# Mutating a nanobody against a Croceicoccus response regulatory domain

The starting design was a 122-residue nanobody modelled against a response regulatory domain-containing protein from Croceicoccus. Every structure and binding outcome described here comes from computation, and none was measured.

Target sequence: MNEAAHRPVQVLVVDDEALVAFDIADQCEAAGYEVIGPALTLNQGLELVAQHTPSLALLDINIRNELVWPLARVLRERSVPTVFISANCRHAEIDNEFTAAACLDKPINWDQVMQTVAPLLGLPYAAD

Starting nanobody: QVQLVESGGGSVQAGGSLRLSCAASGSLSDFFLLGWYRQAPGKQRELVAAIIGQDLKVYADFVKGRFTISRDNAKNTVYLQMNSLKPEDTAVYYCKAKPGLGSPDSGRHLYWGQGTQVTVSS

Structure prediction before any mutation:
């Protein structure tokens, strides 16, 4: 048995709306993932990834009047799959720079989030 | 393994105050997230308040300035000061701690206390 198969999936959560961030984190934990965060500021997200490489990232685009792009670029350079969760997914950076990333609309549909996340992690998802 | 032990719960009349404590068996400086959740009968566990990183404090909307989260690193204890208590605050209150993610290998990265009952009577 491979020791890597015993390590939990770690999901980075970054969203400046605190209740949304904690809801995302709590739902991920209920699904059996470990959460890095939640981070409520871009700087918190950058500090977390400086010390850890997550398996996947769930990122809001607007974080306290800053755009998430510096963090998203770090994650892309490390080949970390990224899913944006945003009120506005129409950004040139998504189309031109983060072409492999999914973007899901707020308000959050948890079944849709998990259906998007599970294949990126190589995991099945049962909506029940 | 880190153990979290809550205390300070009890019964109080509406408008009263309680101070919850969560004593940790390890250093609080090792945690990225320290928080309080609550669960009322028939409801899901919900966030009350949290400290993220050094001093970023988060409160649920229902707190409305009535509760204050704090920590004392010398005593390895997290506090929840609850003022102006209402009957709808009746719940079991749980302490939650998440280490920074510098431990790559094995155990849970998430710790919960056993809970302390808070009952607010009208």
């Amino acid at each position: 048995m491979n020791e890597a198969a015993h390590r939990p999936v770690q999901v980075l959560v970054v969203d400046d709306e605190a209740l949304v961030a904690f809801d995302i984190a709590d739902q991920c934990e209920a699904a059996g993932y470990e959460v890095i965060g939640p981070a409520l500021t871009l700087n918190q997200g950058l500090e977390l990834v400086a010390q850890h490489t997550p398996s996947l990232a769930l990122l809001d685009i607007n974080i306290r009047n800053e755009l998430v792009w510096p963090l998203a670029r770090v994650l892309r350079e490390r080949s970390v799959p990224t899913v944006f969760i945003s009120a506005n997914c129409r950004h040139a950076e998504i189309d031109n720079e983060f072409t492999a990333a999914a973007c899901l609309d707020k308000p959050i549909n948890w079944d849709q989030v998990m259906q998007t996340v599970a294949p990126l992690l190589g995991l099945p998802y049962a909506a029940d | 393994q880190v153990q979290l032990v809550e205390s300070g719960g009890g019964s109080v009349q509406a408008g009263g105050s309680l101070r919850l404590s969560c004593a940790a068996s390890g250093s609080l400086s090792d945690f990225f997230l320290l928080g309080w959740y609550r669960q009322a009968p028939g409801k899901q566990r919900e966030l009350v308040a949290a400290i993220i990183g050094q001093d970023l404090k988060v409160y649920a909307d229902f707190v409305k300035g009535r509760f204050t989260i704090s920590r004392d690193n010398a005593k390895n204890t997290v506090y929840l000061q609850m003022n102006s208590l209402k009957p709808e605050d009746t719940a079991v209150y749980y302490c939650k701690a998440k280490p920074g993610l510098g431990s790559p290998d094995s155990g849970r990265h998430l710790y919960w206390g056993q809970g302390t009952q808070v009952t607010v009577s009208s």

Numbering is sequential along each chain and follows no antibody scheme. The nanobody lay across a target helix and the neighbouring strand and loop. Its L33, L47, A50, I52 and V58 gathered around target F22, while its F32 rested against target G37 and L48. Framework Y37 hydrogen-bonded to target D26, and the CDR3 lysines K96 and K98 faced the acidic patch of target D26 and E29.

Each step mutated the current lead, initially this design, and was compared with it.

## Step 1: A50V and Y59A

In the binder's CDR2, A50 packed against target F22, and Y59 grazed target L19. Replacing them with valine and alanine reduced predicted binding, so the starting design stayed. No reliable pose emerged. Valine may have crowded F22, but the loss of the tyrosine could also have mattered.

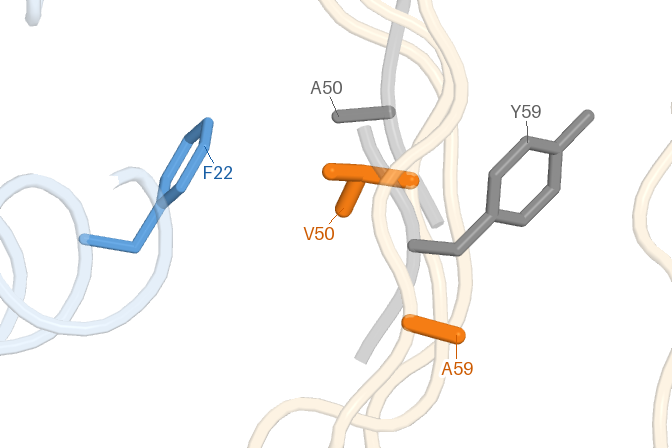
A50V and Y59A near target F22, with old side chains in gray, new ones in orange and target residues in blue. Here and below, any dashes link polar atoms that lie close in one sampled model; the text follows the consensus of the predictions, so the two can differ.

## Step 2: V58Y and K98R

Binder V58 touched target A18 and F22. K98 formed a salt bridge with target E29 and hydrogen-bonded to the backbone of V35 and G37. The larger pair was predicted to impair binding severely and was dropped. The model could not place this variant with confidence. Arginine preserved the charge, which suggests a problem of size or shape at one or both positions.

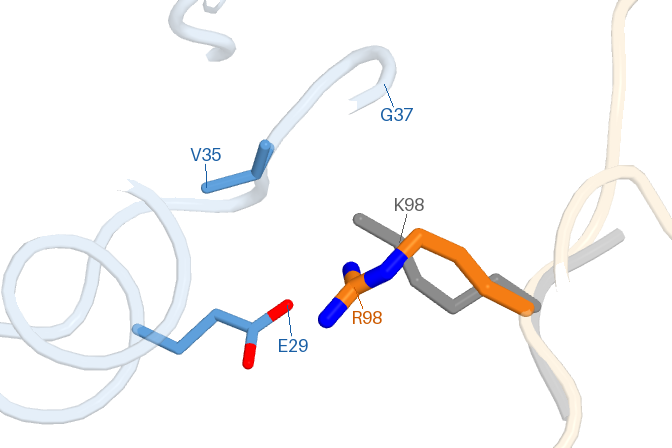
K98R laid onto the earlier pose, beside target E29, V35 and G37.

## Step 3: K96Q

The binder's K96 formed salt bridges with target D26 and E29. With glutamine there, predicted binding fell sharply, and lysine was retained. No dependable pose remained. Glutamine can donate hydrogen bonds but is neutral, so it probably could not compensate the neighbouring carboxylates.

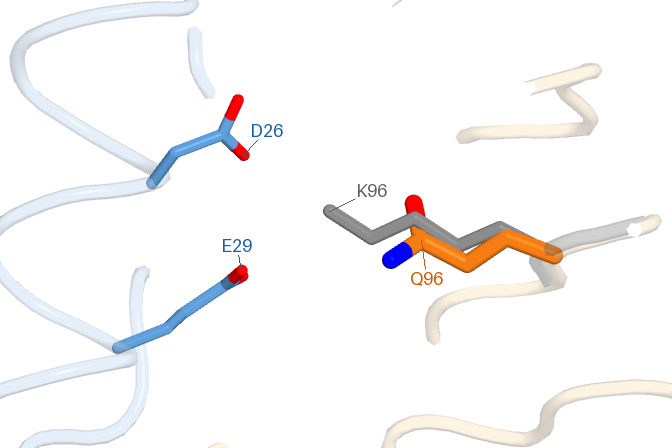
K96Q laid onto the earlier pose, facing target D26 and E29.

## Step 4: F32S

In CDR1, F32 lay against target G37 and L48. Serine was expected to hurt binding badly and was not kept. The variant's placement was uncertain. Glycine leaves the target backbone exposed for a flat ring to cover, and serine was probably too small for that role.

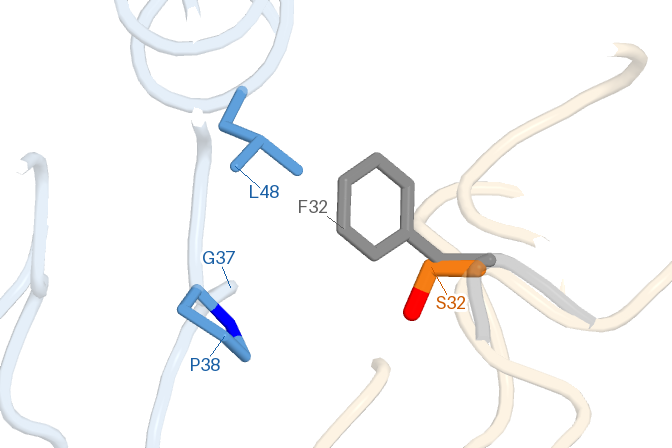
F32S laid onto the earlier pose, near target G37, P38 and L48.

## Step 5: H109N

H109, in CDR3, packed against target E34. Asparagine improved predicted binding, and this variant became the current lead. N109 only brushed E34, so the contacts do not explain the gain.

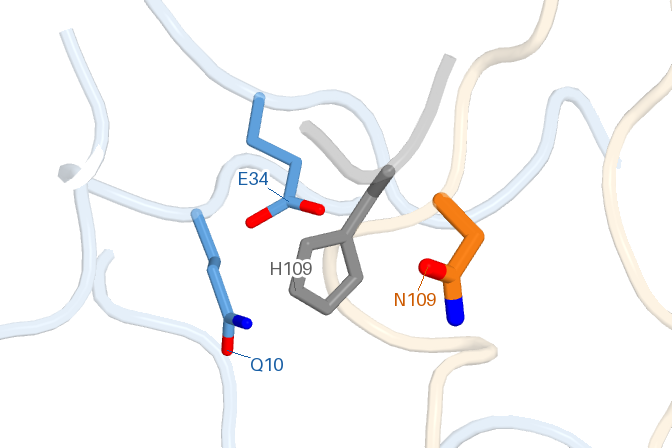
H109N beside target Q10 and E34.

## Step 6: G100L

Binder G100 had no persistent contact with the target. Leucine was predicted to stabilize the complex and was carried forward. It made no steady contact at this stage either, and neighbouring L101 lost its packing against target L48. Replacing a flexible glycine may have restricted CDR3 to more suitable shapes.

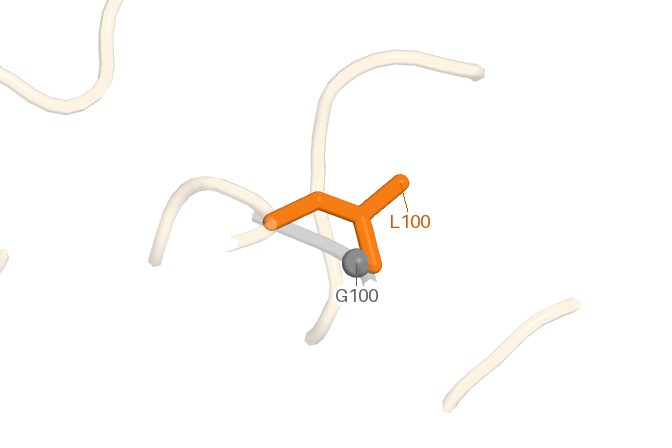
G100L, with no target residue close enough to be drawn.

## Step 7: L33N, Y59I and L101Y

Binder L33 packed against target F22, Y59 skimmed L19, and L101 rested on I36 and H52. Together the three mutations were predicted to destabilize the complex greatly, leaving the current lead in place.

N33 hydrogen-bonded to the backbone of target G37 and P38 instead of covering F22. I59 had no lasting contact, Y101 moved to target Q51, and binder F32 gained contacts with A39 and Q44. The new interactions may not have repaid the lost nonpolar packing, though no single mutation can be blamed.

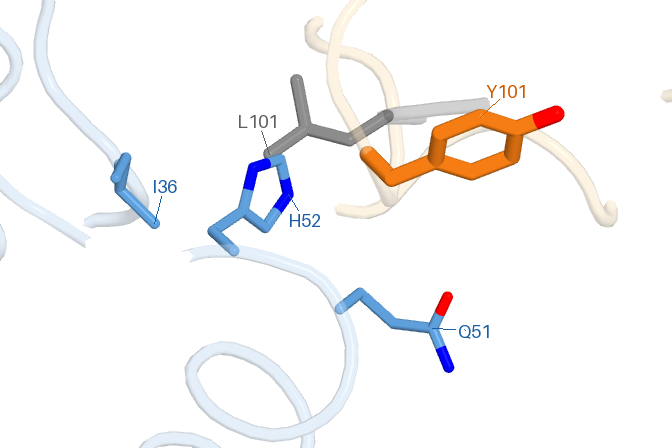
L101Y among target I36, Q51 and H52.

## Step 8: F32Y and G107D

Binder F32 now lay on target G37 and P38, while G107 in CDR3 made no steady contact. Predicted binding improved with tyrosine and aspartate, and both joined the current lead.

Y32 kept the ring's packing, reached target L48 and hydrogen-bonded to the backbone of P38. D107 made no regular contact. The added hydroxyl was the likelier cause, although this step did not separate the two mutations.

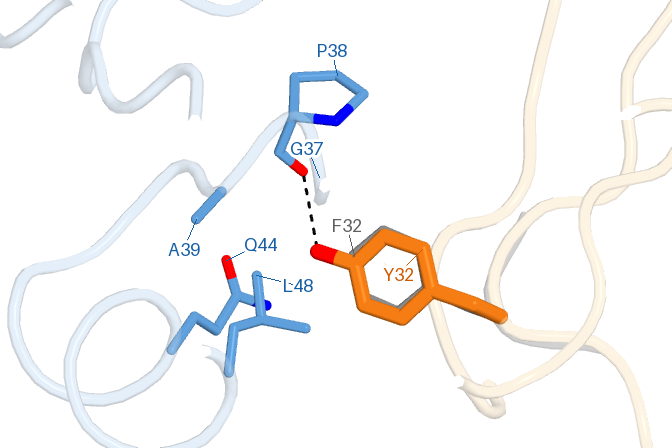
F32Y with target G37, P38, A39, Q44 and L48.

## Step 9: V58I, L101V and G102P

Binder V58 touched target A18 and F22, L101 packed on I36 and H52, and G102 barely reached H52. The combination was expected to help binding, and all three mutations were adopted.

The pose shifted. I58 lay against target A18 and L19, and V101 kept I36 and H52. P102 packed on E34 and V35, with its backbone hydrogen-bonded to Q10. Binder Y32 exchanged L48 for F22 and gained a hydrogen bond to Q44, K98 packed against V35, and L47 and A50 left F22. Proline may have stiffened CDR3 along the target strand, but the gain belonged to the set.

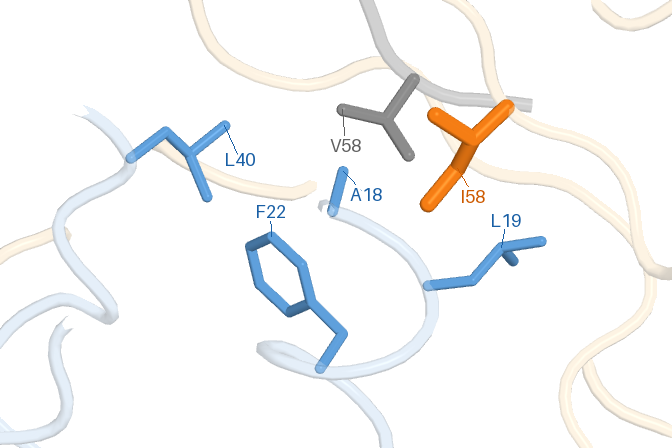
V58I near target A18, L19, F22 and L40.

## Step 10: L110S

L110, in CDR3, packed against target E29. Serine left predicted binding essentially unchanged, so leucine stayed. Both S110 and binder N109 hydrogen-bonded to E29. P102 gained packing on target Q10 and I36 but lost its hydrogen bond, and V101 left I36. These exchanges apparently balanced out.

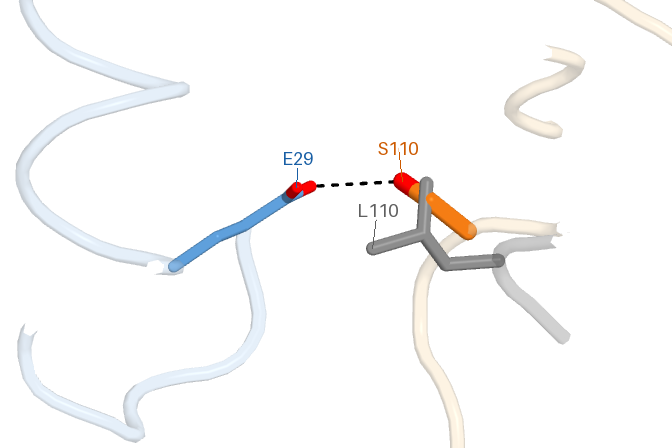
L110S next to target E29.

## Step 11: P102R, P104E and L110F

Binder P102 contacted target Q10, E34 and V35, P104 had no steady partner, and L110 lay against E29. The triple mutation strongly reduced predicted binding and was discarded.

R102 formed a salt bridge and a backbone hydrogen bond with target E34 and touched P8. F110 still packed on E29, and E104 found no partner. Binder L47 and A50 returned to F22 and I52 to L40, while Y32 lost F22 and Q44, and I58 lost L19. Removing two prolines may have loosened CDR3 and undone the earlier shift, at a cost the salt bridge did not cover.

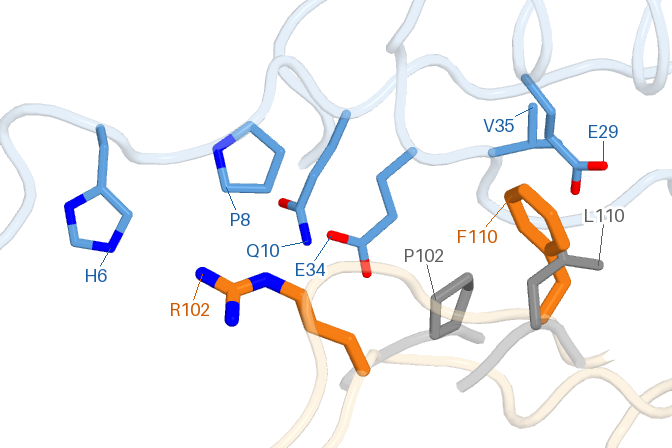
P102R and L110F with target H6, P8, Q10, E29, E34 and V35.

## Step 12: Y32S, I58F and P102N

Binder Y32 packed on target F22, G37 and P38 and hydrogen-bonded to P38 and Q44. I58 touched A18 and L19, and P102 lay along Q10, E34 and V35. Changing all three was predicted to impair binding heavily, and the current lead stood. No credible pose was found. Losing the ring at 32 echoed step 4, though the other mutations may have contributed.

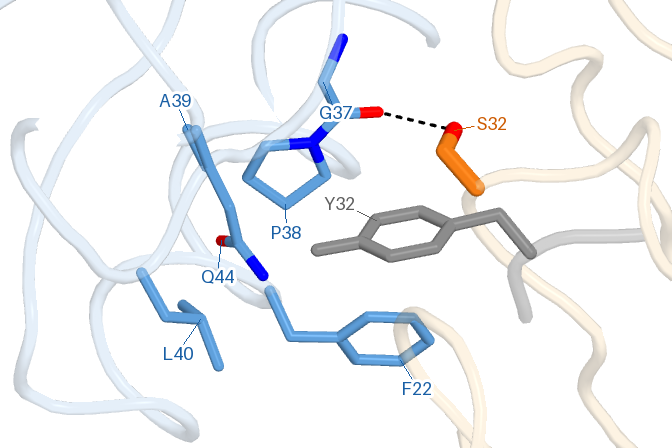
Y32S near target F22, G37, P38 and Q44.

## Step 13: Y32N, L100Q and P102E

Besides Y32 and P102, with the contacts just described, this step changed binder L100. That residue now packed on target G37 and L48 and shared a backbone-to-backbone hydrogen bond with G37. The three polar replacements caused a large drop in predicted binding and were rejected. The binder had no well-defined placement. Nonpolar packing was probably lost, and E102 may have been repelled by target E34.

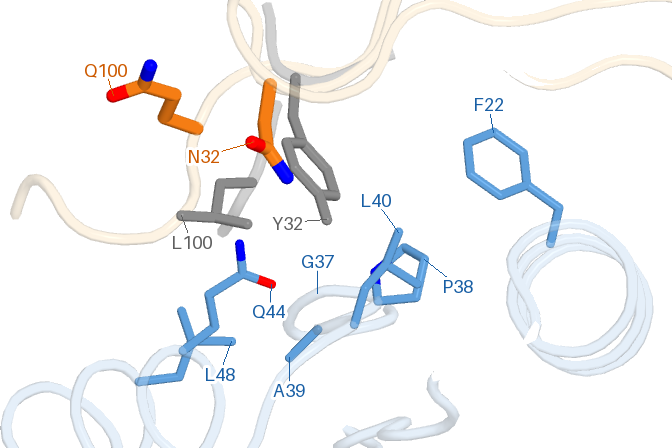
Y32N and L100Q near target F22, G37, P38, Q44 and L48.

## Step 14: Y32S and Y59D

Binder Y32 spanned target F22, G37, P38 and Q44, whereas Y59 only grazed L19. Serine and aspartate were expected to hurt binding, and neither was kept.

S32 had no steady contact, while D59 still grazed L19. As in step 11, binder L47, A50 and I52 regained earlier contacts. I58 lost target L19, K98 its packing on V35, and V101 its packing on I36. This suggests that the tyrosine ring at 32 helped hold the shifted pose.

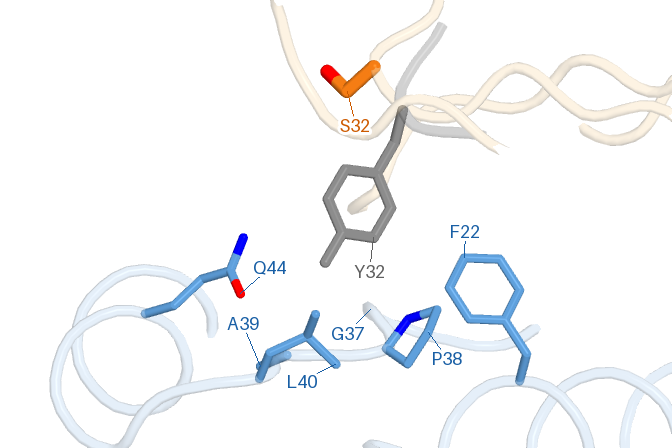
Y32S with target F22, G37, P38, A39, L40 and Q44.

## Step 15: L33Q and K96D

Binder L33 covered target F22, and K96 paired with D26 and E29. This variant was predicted to destabilize the complex severely and was set aside. It gave no trustworthy pose. Aspartate brought negative charge to an acidic patch, a plausible cause given step 3, and glutamine may also have suited F22 poorly.

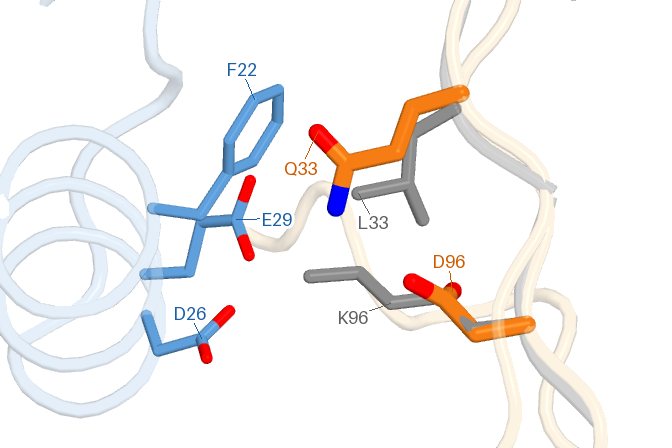
L33Q and K96D laid onto the earlier pose, near target F22, D26 and E29.

## Step 16: L33Y

Here L33, the binder's leucine against target F22, was changed alone. Predicted binding was reduced, so leucine remained. Y33 still packed on F22, and binder N109 gained a hydrogen bond to E34. P102 took over target I36 from V101 and lost its bond to Q10. The larger ring may have nudged the binder out of its closest fit.

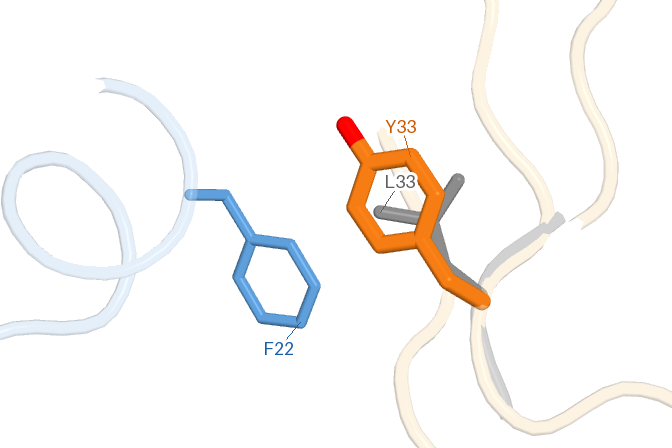
L33Y against target F22.

## Step 17: Y32F

This mutation removed only the hydroxyl of binder Y32, which hydrogen-bonded to target Q44 and the P38 backbone. It was predicted to impair binding, and tyrosine was retained. F32 still packed on F22, G37 and P38 but lacked the hydrogen bonds. The comparison isolated the hydroxyl's contribution and supported the reading of step 8.

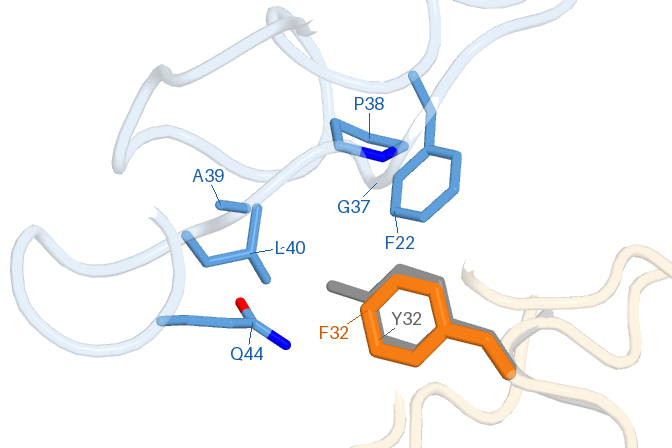
Y32F among target F22, G37, P38 and Q44.

## Step 18: L56V, I58L and K96R

Binder L56 lightly touched target L40, I58 packed on A18 and L19, and K96 bridged D26 and E29. These conservative mutations together lowered predicted binding and were not adopted.

L58 and R96 kept the same partners, while V56 lost touch with L40. P102 again replaced V101 on target I36 and lost its bond to Q10. Small differences in shape may have mattered even with the charge preserved, but the responsible mutation is unknown.

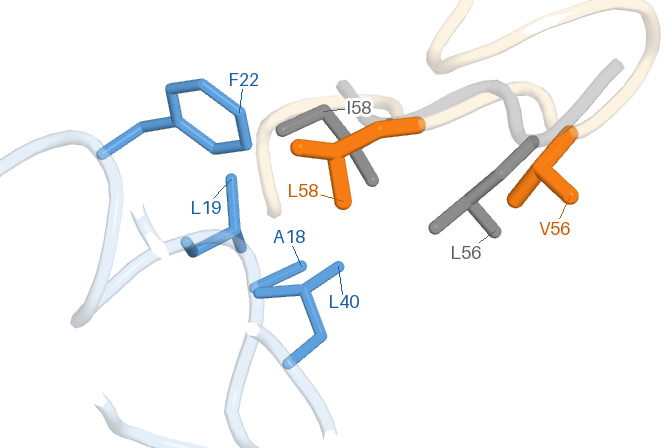
I58L and L56V near target A18, L19, F22 and L40.

## The final design and what the target wants

The best design was the lead from step 9, carrying F32Y, V58I, G100L, L101V, G102P, G107D and H109N. Its predicted binding was far better than that of the starting design, and its interface was modelled with confidence.

Final nanobody: QVQLVESGGGSVQAGGSLRLSCAASGSLSDFYLLGWYRQAPGKQRELVAAIIGQDLKIYADFVKGRFTISRDNAKNTVYLQMNSLKPEDTAVYYCKAKPLVPSPDSDRNLYWGQGTQVTVSS

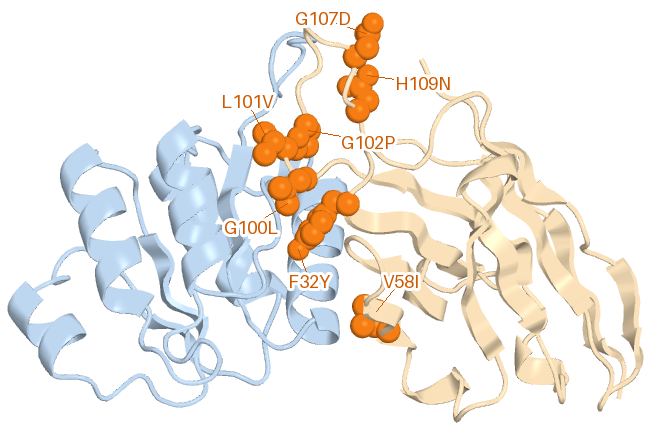
The final complex, with the target in pale blue, the binder in pale orange and side chains that differ from the start as orange spheres.

The predictions favor an aromatic ring at binder position 32, preferably tyrosine, to cover target F22, G37 and P38 and hydrogen-bond to P38 and Q44. They also favor a positive charge at 96, with lysine the best supported, facing target D26 and E29 while binder Y37 hydrogen-bonds to D26.

Around target A18, L19 and F22, the favored design used medium-sized aliphatic residues: L33, I52 and I58. Its CDR3 followed the target strand and adjoining loop, with K98 and L100 bonding to backbone and L100, V101 and P102 supplying nonpolar packing. Several of these were tested only in combination. Position 110 accepted either leucine or serine.

The predictions argue against small polar residues at 32, a neutral or acidic residue at 96, and tyrosine at 33. Polar residues at 33, aromatics at 58 and replacements of P102 also fared poorly, though always alongside other mutations. A new hydrogen bond or salt bridge was not enough to improve predicted binding when the surrounding packing was lost.